# Mutational analysis of a minibinder against a thioredoxin domain-containing protein

The target is a thioredoxin domain-containing protein from Lactobacillaceae.

Target sequence: MEFYQPSKHTDAQLQAAIQDHPKVIVFLQADWCGDCKAIKPFVKELRQLAEQKGAFWIDADRDANIEFAKEQGLRGIPAFILFDQGQQKAHIGNGERLAPQAVQAWLAQEL

Starting binder sequence: QTIEELFRELGKEFLGDDFDEEVVDIFIEFYKELEDSEEDALERLYYAAYLAIFDYFKKKYGKRFDDEEEYKKIDKIAKKFAKKFIEKLKKQ

Predicted structure:
Amino acid sequence: MEFYQPSKHTDAQLQAAIQDHPKVIVFLQADWCGDCKAIKPFVKELRQLAEQKGAFWIDADRDANIEFAKEQGLRGIPAFILFDQGQQKAHIGNGERLAPQAVQAWLAQEL
Amino acid sequence: QTIEELFRELGKEFLGDDFDEEVVDIFIEFYKELEDSEEDALERLYYAAYLAIFDYFKKKYGKRFDDEEEYKKIDKIAKKFAKKFIEKLKKQ
């Protein structure tokens, strides 16, 4: 399959990734979210960019990780969240459709 | 039958009174945006058809993130249409 298919993780796995890596990008989405589907064709390239800049990438699901999302104060999907040294430093996305160029610029700015 | 003609025909059948030519315009726009590789043409067409139906219903009836149950209904409708579209396209 050419388009990005997010992996599923428990909240414990998300927290472990955030603690175990200096920089972590969490991609918060849901399969039912059309705005998320609009960006998914570009996510493979966005992930590659983030990894080239040293970030660990982990996917999150809005339904499976609802408690994680609430704890992080996230207001909508799709969202990309940067954790630096275990702390949320920045995010992009508050429930609106995200242009891939906006996410790319954000990654370049924050990483 | 062209891809656009098939989409329009199935769109009219599927949407009935809700059909509006705008949905065809949305499909064409997404298909152009998603066009990269010939090897993945069917998957790109699926996504374009899905997004066209999803966006059309979202604009008419849906709201953003706060109306999650409505998004799930539109998602189901869009998935059903896109699967049918690809099925018919494969038989041409």
């Amino acid at each position: 399959m050419e388009f990005y298919q997010p992996s599923k993780h428990t909240d414990a796995q998300l927290q472990a990734a955030i603690q175990d890596h200096p920089k972590v990008i969490v991609f918060l989405q849901a399969d039912w979210c059309g705005d998320c589907k609009a960006i998914k064709p570009f996510v493979k390239e966005l992930r590659q960019l983030a990894e080239q800049k040293g970030a660990f990438w982990i996917d999150a699901d809005r339904d499976a990780n609802i408690e994680f999302a609430k704890e992080q104060g996230l207001r909508g999907i799709p969202a990309f969240i940067l954790f630096d040294q275990g702390q949320q430093k920045a995010h992009i996305g508050n429930g609106e459709r995200l242009a891939p160029q906006a996410v790319q610029a954000w990654l370049a700015q924050e990483l | 039958q062209t891809i656009e003609e098939l989409f329009r025909e199935l769109g009219k059948e599927f949407l009935g009174d809700d059909f509006d030519e705008e949905v065809v315009d949305i499909f064409i726009e997404f298909y152009k945006e998603l066009e990269d590789s010939e090897e993945d043409a069917l998957e790109r067409l699926y996504y374009a058809a899905y997004l066209a139906i999803f966006d059309y219903f979202k604009k008419k009836y849906g709201k953003r993130f706060d109306d999650e149950e409505e998004y799930k209904k539109i998602d189901k409708i869009a998935k059903k249409f896109a699967k049918k579209f690809i099925e018919k396209l494969k038989k041409q």

All structures, and all gains, losses and neutral effects described here, are computed rather than measured.

## 1. Glutamate 43 to histidine and phenylalanine 54 to leucine

With glutamate 43 changed to histidine and phenylalanine 54 to leucine, the predicted interaction is weaker than in the starting design. Originally, binder Glu43 hydrogen-bonds to the target's Glu2 backbone and touches its Phe3, while binder Phe54 rests against target Gly34. The mutant cannot be placed reliably, and neither mutation can be blamed alone. Both are discarded.

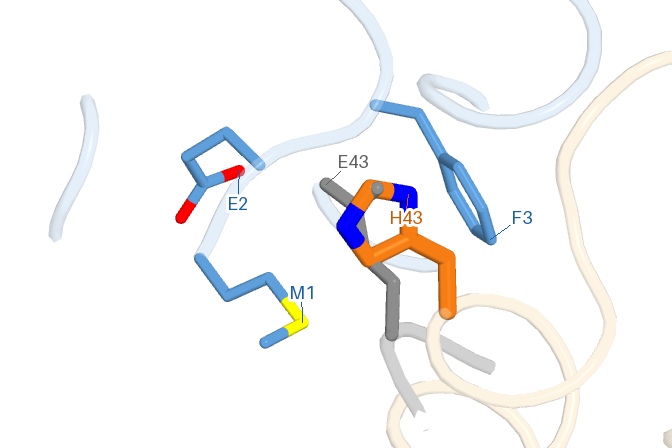
Glutamate 43 to histidine, with the old side chain gray, the new one orange, and target Met1, Glu2 and Phe3 blue. Only one of the repeated predictions is pictured each time, with dashes for its possible hydrogen bonds; a bond that most other predictions lack is treated as absent in the text.

## 2. Aspartate 40 to glutamate

Consider aspartate 40 to glutamate. It is predicted to help binding, giving the best design so far. In a binder loop, Asp40 touches target Glu2, whereas Glu40 has no lasting target contact. The longer side chain may let two negative charges move apart.

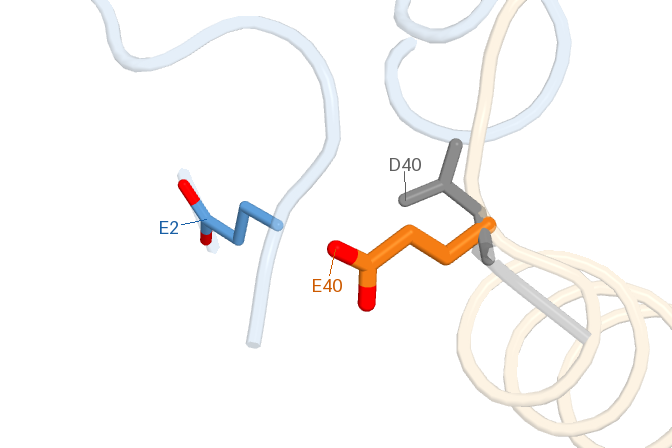
Aspartate 40 to glutamate, shown with target Glu2.

## 3. Phenylalanine 30 to alanine

Should the binder also carry phenylalanine 30 to alanine, its affinity is expected to rise, and the mutation is kept. Phe30, in binder helix 2, only grazes target Arg97, and Ala30 makes no steady contact. Elsewhere, binder Ser37 and Glu39 now reach target Pro41, and Ser37 also meets target Phe42, although binder Tyr47 leaves target Glu2. Removing the ring may let the nearby loop settle differently.

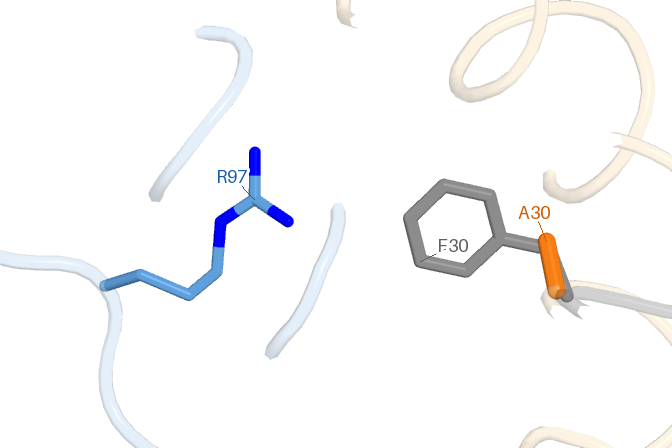
Phenylalanine 30 to alanine, shown with target Arg97.

## 4. Alanine 30 to lysine and lysine 58 to arginine

In the mutant combining alanine 30 to lysine with lysine 58 to arginine, the modelled interaction is strengthened, and both are carried forward. Binder Arg58 retains the lysine's salt bridge to target Asp35 and its proximity to target Arg97, a like charge that binder Lys30 now also approaches.

The gain may arise elsewhere: binder Tyr71 adds contact with target Cys33 and a hydrogen bond to the target's Gly34 backbone, and binder Glu39 reaches target Phe3. The contributions of the two mutations cannot be separated.

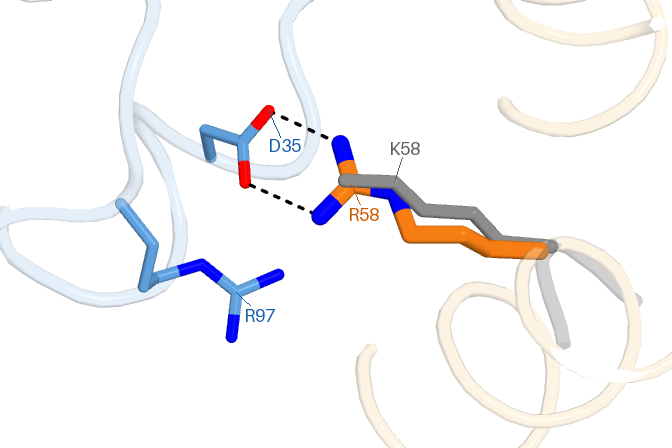
Lysine 58 to arginine, shown with target Asp35 and Arg97.

## 5. Serine 37 to alanine

Next comes serine 37 to alanine. It improves predicted binding and is retained. In the binder loop, Ser37 lies against target Pro41 and Phe42, whereas Ala37 lightly brushes target Phe3. Binder Glu39 and Glu43 gain contact with target Glu2, and Glu43 hydrogen-bonds to the target's Phe3 backbone. Binder Glu38 also ends its close approach to the similarly charged target Glu45. The small nonpolar residue appears to favor a fit toward the target's N-terminus.

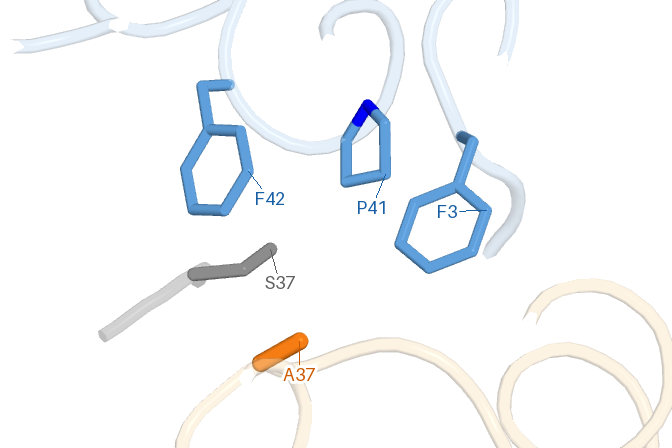
Serine 37 to alanine, shown with target Phe3, Pro41 and Phe42.

## 6. Glycine 11 to alanine and leucine 42 to aspartate

If the binder carries glycine 11 to alanine and leucine 42 to aspartate, its computed affinity rises, making this the best design so far. Neither position steadily touches the target before or after, so contacts do not explain the gain. Alanine generally suits helices better than glycine and might stabilize binder helix 1, but it is not tested alone.

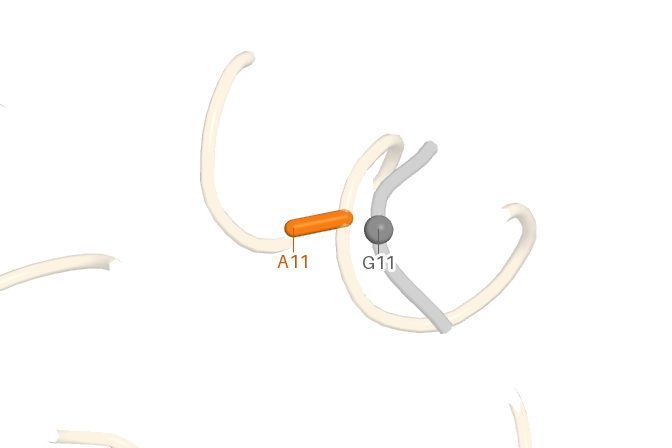
Glycine 11 to alanine, with no target residue near enough to be drawn.

## 7. Glutamate 40 to phenylalanine

In the glutamate 40 to phenylalanine mutant, the predicted interaction is greatly weakened, so Glu40 stays. The glutamate now just skims target Met1, while the ring presses against target Met1, Glu2 and Phe3. However, neighboring binder Glu39 loses its contacts with target Glu2 and Phe3 and its salt bridge to target Lys44. The ring seems to displace more useful interactions than it adds.

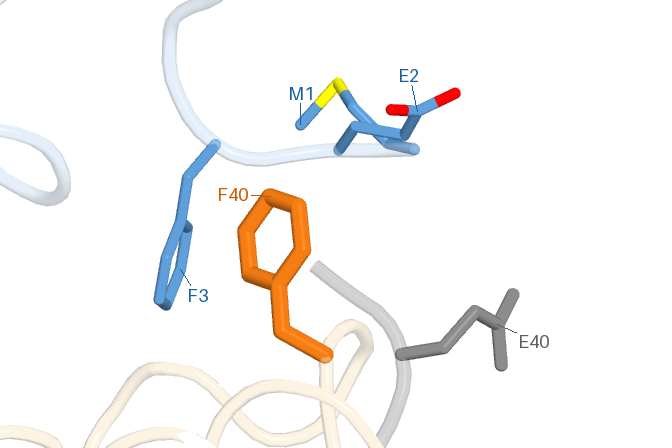
Glutamate 40 to phenylalanine, shown with target Met1, Glu2 and Phe3.

## 8. Glutamate 40 to methionine

Take glutamate 40 to methionine. It is predicted to hurt binding and is dropped. Binder Met40 lacks even the glutamate's faint contact with target Met1. Binder Glu39 loses target Glu2, and binder Leu34 shifts from target Phe3 to Phe42. A new salt bridge between binder Asp75 and target Lys37 does not compensate. Both hydrophobic replacements thus appear to disturb the neighboring Glu39.

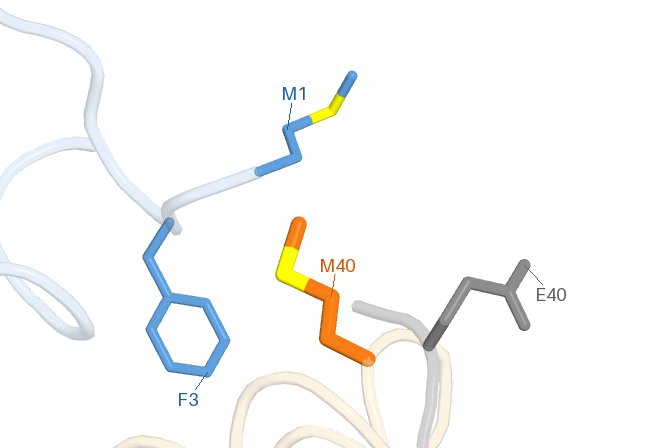
Glutamate 40 to methionine, shown with target Met1 and Phe3.

## 9. Aspartate 75 to asparagine

Should the binder carry aspartate 75 to asparagine, its affinity is expected to fall, and the mutation is not kept. Both side chains touch target Trp32 from binder helix 5. However, binder Lys79 loses its salt bridge and backbone hydrogen bond to target Asp31, and binder Arg44 leaves target Phe3. The aspartate's charge may help orient Lys79, one helical turn away.

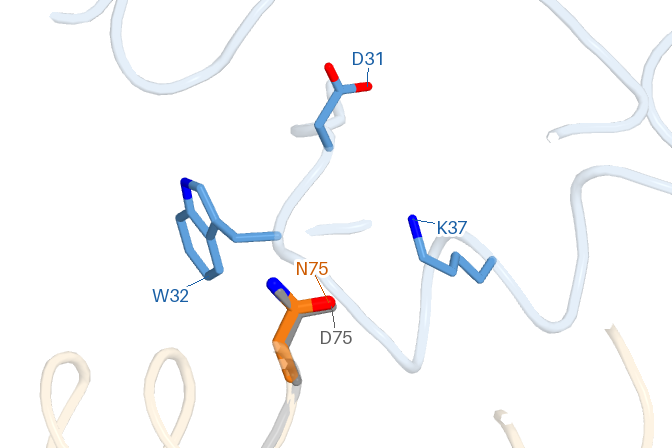
Aspartate 75 to asparagine, shown with target Asp31, Trp32 and Lys37.

## 10. Phenylalanine 54 to tryptophan and aspartate 75 to asparagine

In the mutant pairing phenylalanine 54 to tryptophan with aspartate 75 to asparagine, the modelled interaction is much weaker, and neither is retained. Binder Trp54 reaches target Cys33 as well as Gly34, and binder Asn75 still touches target Trp32. Yet binder Glu39 loses its bridge to target Lys44, and binder Glu43 loses target Glu2 and its hydrogen bond to target Phe3. Asn75 alone costs less, suggesting that the larger ring adds to the damage.

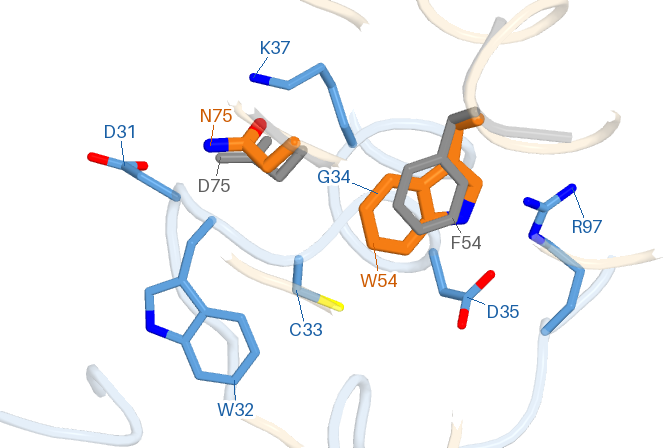
Phenylalanine 54 to tryptophan and aspartate 75 to asparagine, with target residues including Trp32, Cys33 and Gly34.

## 11. Aspartate 55 to glutamine

Consider aspartate 55 to glutamine. It severely impairs predicted binding and is discarded. Asp55, in binder helix 3, forms a salt bridge with target Arg97, which neutral glutamine cannot reproduce. No dependable binding arrangement emerges for the mutant. The acid may matter especially because binder Lys30 and Arg58 place positive charge near the same arginine.

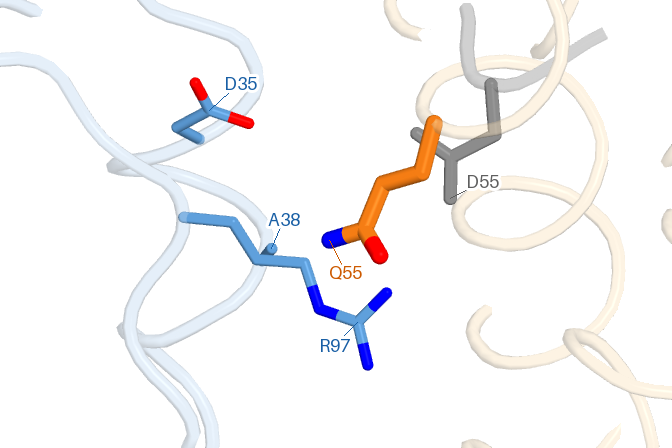
Aspartate 55 to glutamine, shown with target Asp35, Ala38 and Arg97.

## 12. Phenylalanine 14 to valine and tyrosine 71 to aspartate

If the binder carries phenylalanine 14 to valine and tyrosine 71 to aspartate, its computed affinity holds roughly steady, and the best design so far is unchanged. Binder position 14 has no lasting target contact in either form. Binder Tyr71 touches target Trp32 and Cys33 and hydrogen-bonds to target Gly34 and Asp35. Asp71 keeps only the Trp32 contact and brings like charge near Asp35. The contacts do not explain why this is tolerated.

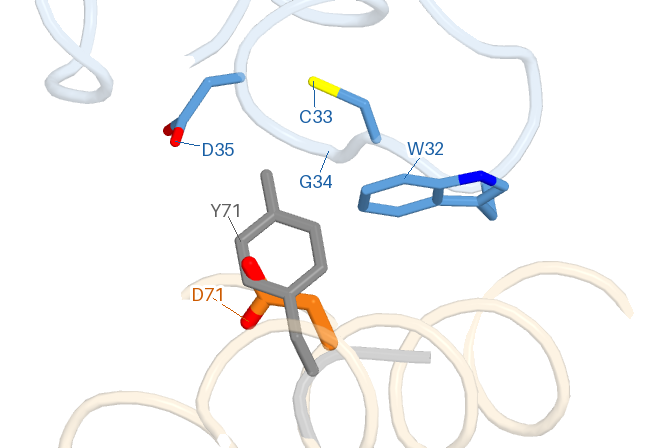
Tyrosine 71 to aspartate, shown with target Trp32, Cys33, Gly34 and Asp35.

## 13. Aspartate 75 to asparagine and lysine 79 to aspartate

With aspartate 75 changed to asparagine and lysine 79 to aspartate, the predicted interaction is approximately preserved, and the pair is not adopted. Binder Asn75 maintains contact with target Trp32. Binder Asp79 makes no steady contact, giving up the lysine's bonds to target Asp31 but also its proximity to positive target Lys37. Relief of that repulsion may offset the cost of Asn75.

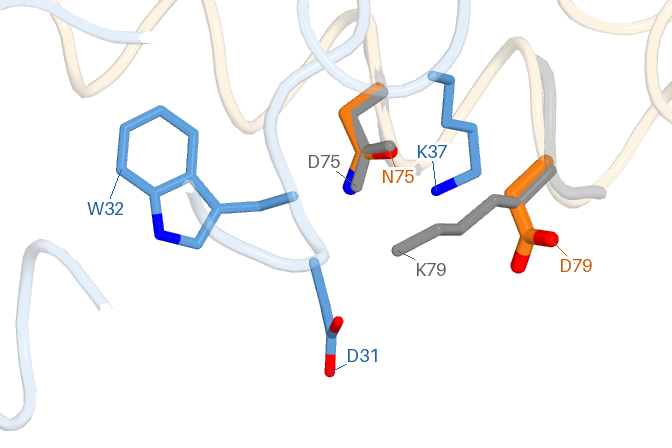
Aspartate 75 to asparagine and lysine 79 to aspartate, shown with target Asp31, Trp32 and Lys37.

## 14. Glutamate 39 to histidine

Next comes glutamate 39 to histidine. It sharply reduces predicted binding and is dropped. Binder Glu39 lies along target Met1, Glu2 and Phe3 and bridges to target Lys44, whereas His39 retains only Phe3. Binder Ala37, Glu43 and Arg44 also lose interactions with Phe3, although binder Tyr47 gains target Ala38. The acid probably anchors this loop.

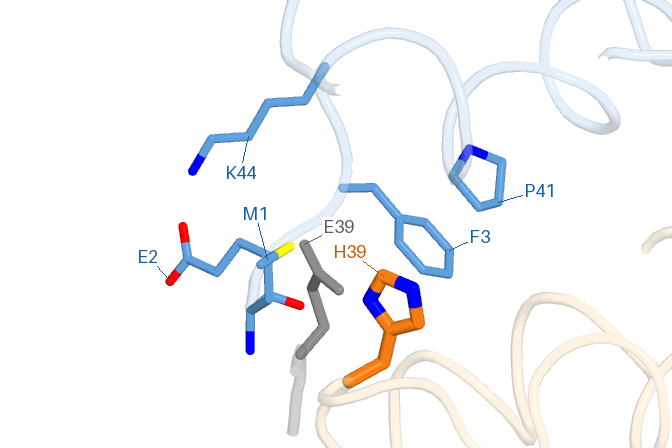
Glutamate 39 to histidine, shown with target Met1, Glu2, Phe3, Pro41 and Lys44.

## 15. Lysine 72 to tyrosine

Should the binder carry lysine 72 to tyrosine, its affinity is expected to fall steeply, so the lysine stays. Binder Lys72 lies against target Trp32. Its flexible chain may fit the indole where a rigid ring cannot, but the mutant's placement is too uncertain to confirm this.

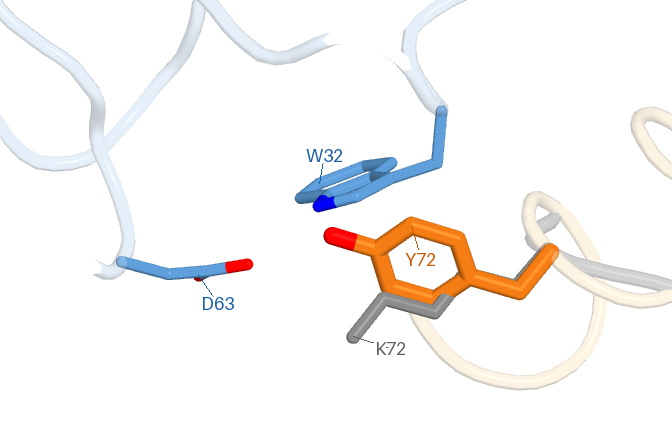
Lysine 72 to tyrosine, overlaid on the earlier design's pose, with target Trp32 and Asp63.

## 16. Glutamate 68 to lysine

In the glutamate 68 to lysine mutant, the modelled interaction is greatly weakened, and the mutation is rejected. Binder Glu68 touches target Trp32 and forms a salt bridge with target Arg62, despite lying near target Asp63. The mutant has no reliable bound position. Charge reversal probably costs more at Arg62 than it could recover at Asp63.

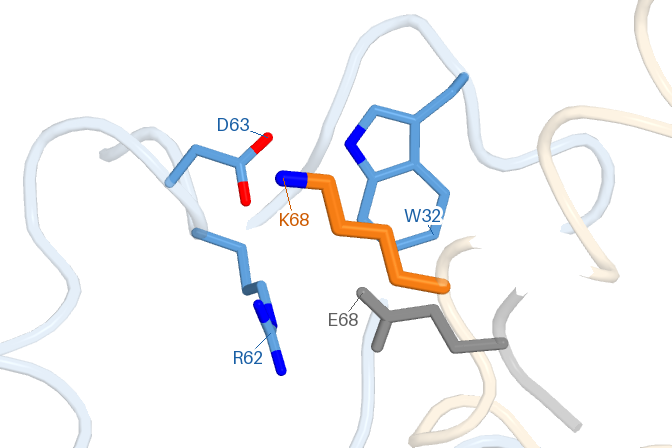
Glutamate 68 to lysine, shown with target Trp32, Arg62 and Asp63.

## Final design and target preferences

Mutant 6 is the best overall, with far better predicted binding than the starting design. It carries Ala11, Lys30, Ala37, Glu40, Asp42 and Arg58.

Final binder sequence: QTIEELFRELAKEFLGDDFDEEVVDIFIEKYKELEDAEEEADERLYYAAYLAIFDYFRKKYGKRFDDEEEYKKIDKIAKKFAKKFIEKLKKQ

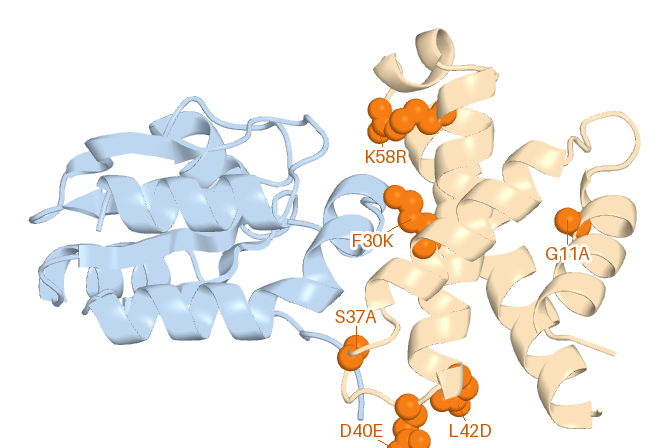
The final complex, with the target pale blue, the binder pale orange, and side chains that differ from the start as orange spheres.

The predictions favor acids at binder positions 39, 55 and 68, paired with target Lys44, Arg97 and Arg62 respectively. Around target Trp32 they favor binder Lys72, together with Asp75 when Lys79 is present. Binder Leu34, Tyr47, Tyr50, Leu51 and Phe54 supply nonpolar and aromatic surface against the target helix, and binder Glu43 bonds to the target's N-terminal backbone, though none is tested alone. Binder Tyr71 and Lys79 are replaceable in the combinations tried.

At the binder's edge, the predictions prefer a small alanine at 37, glutamate at 40 and removal of the ring at 30. They disfavor neutralizing or reversing the anchoring acids, hydrophobic residues at 40, tyrosine at 72 and probably tryptophan at 54. Extra contact from a bulky side chain is not expected to help when it displaces the interactions holding the loop.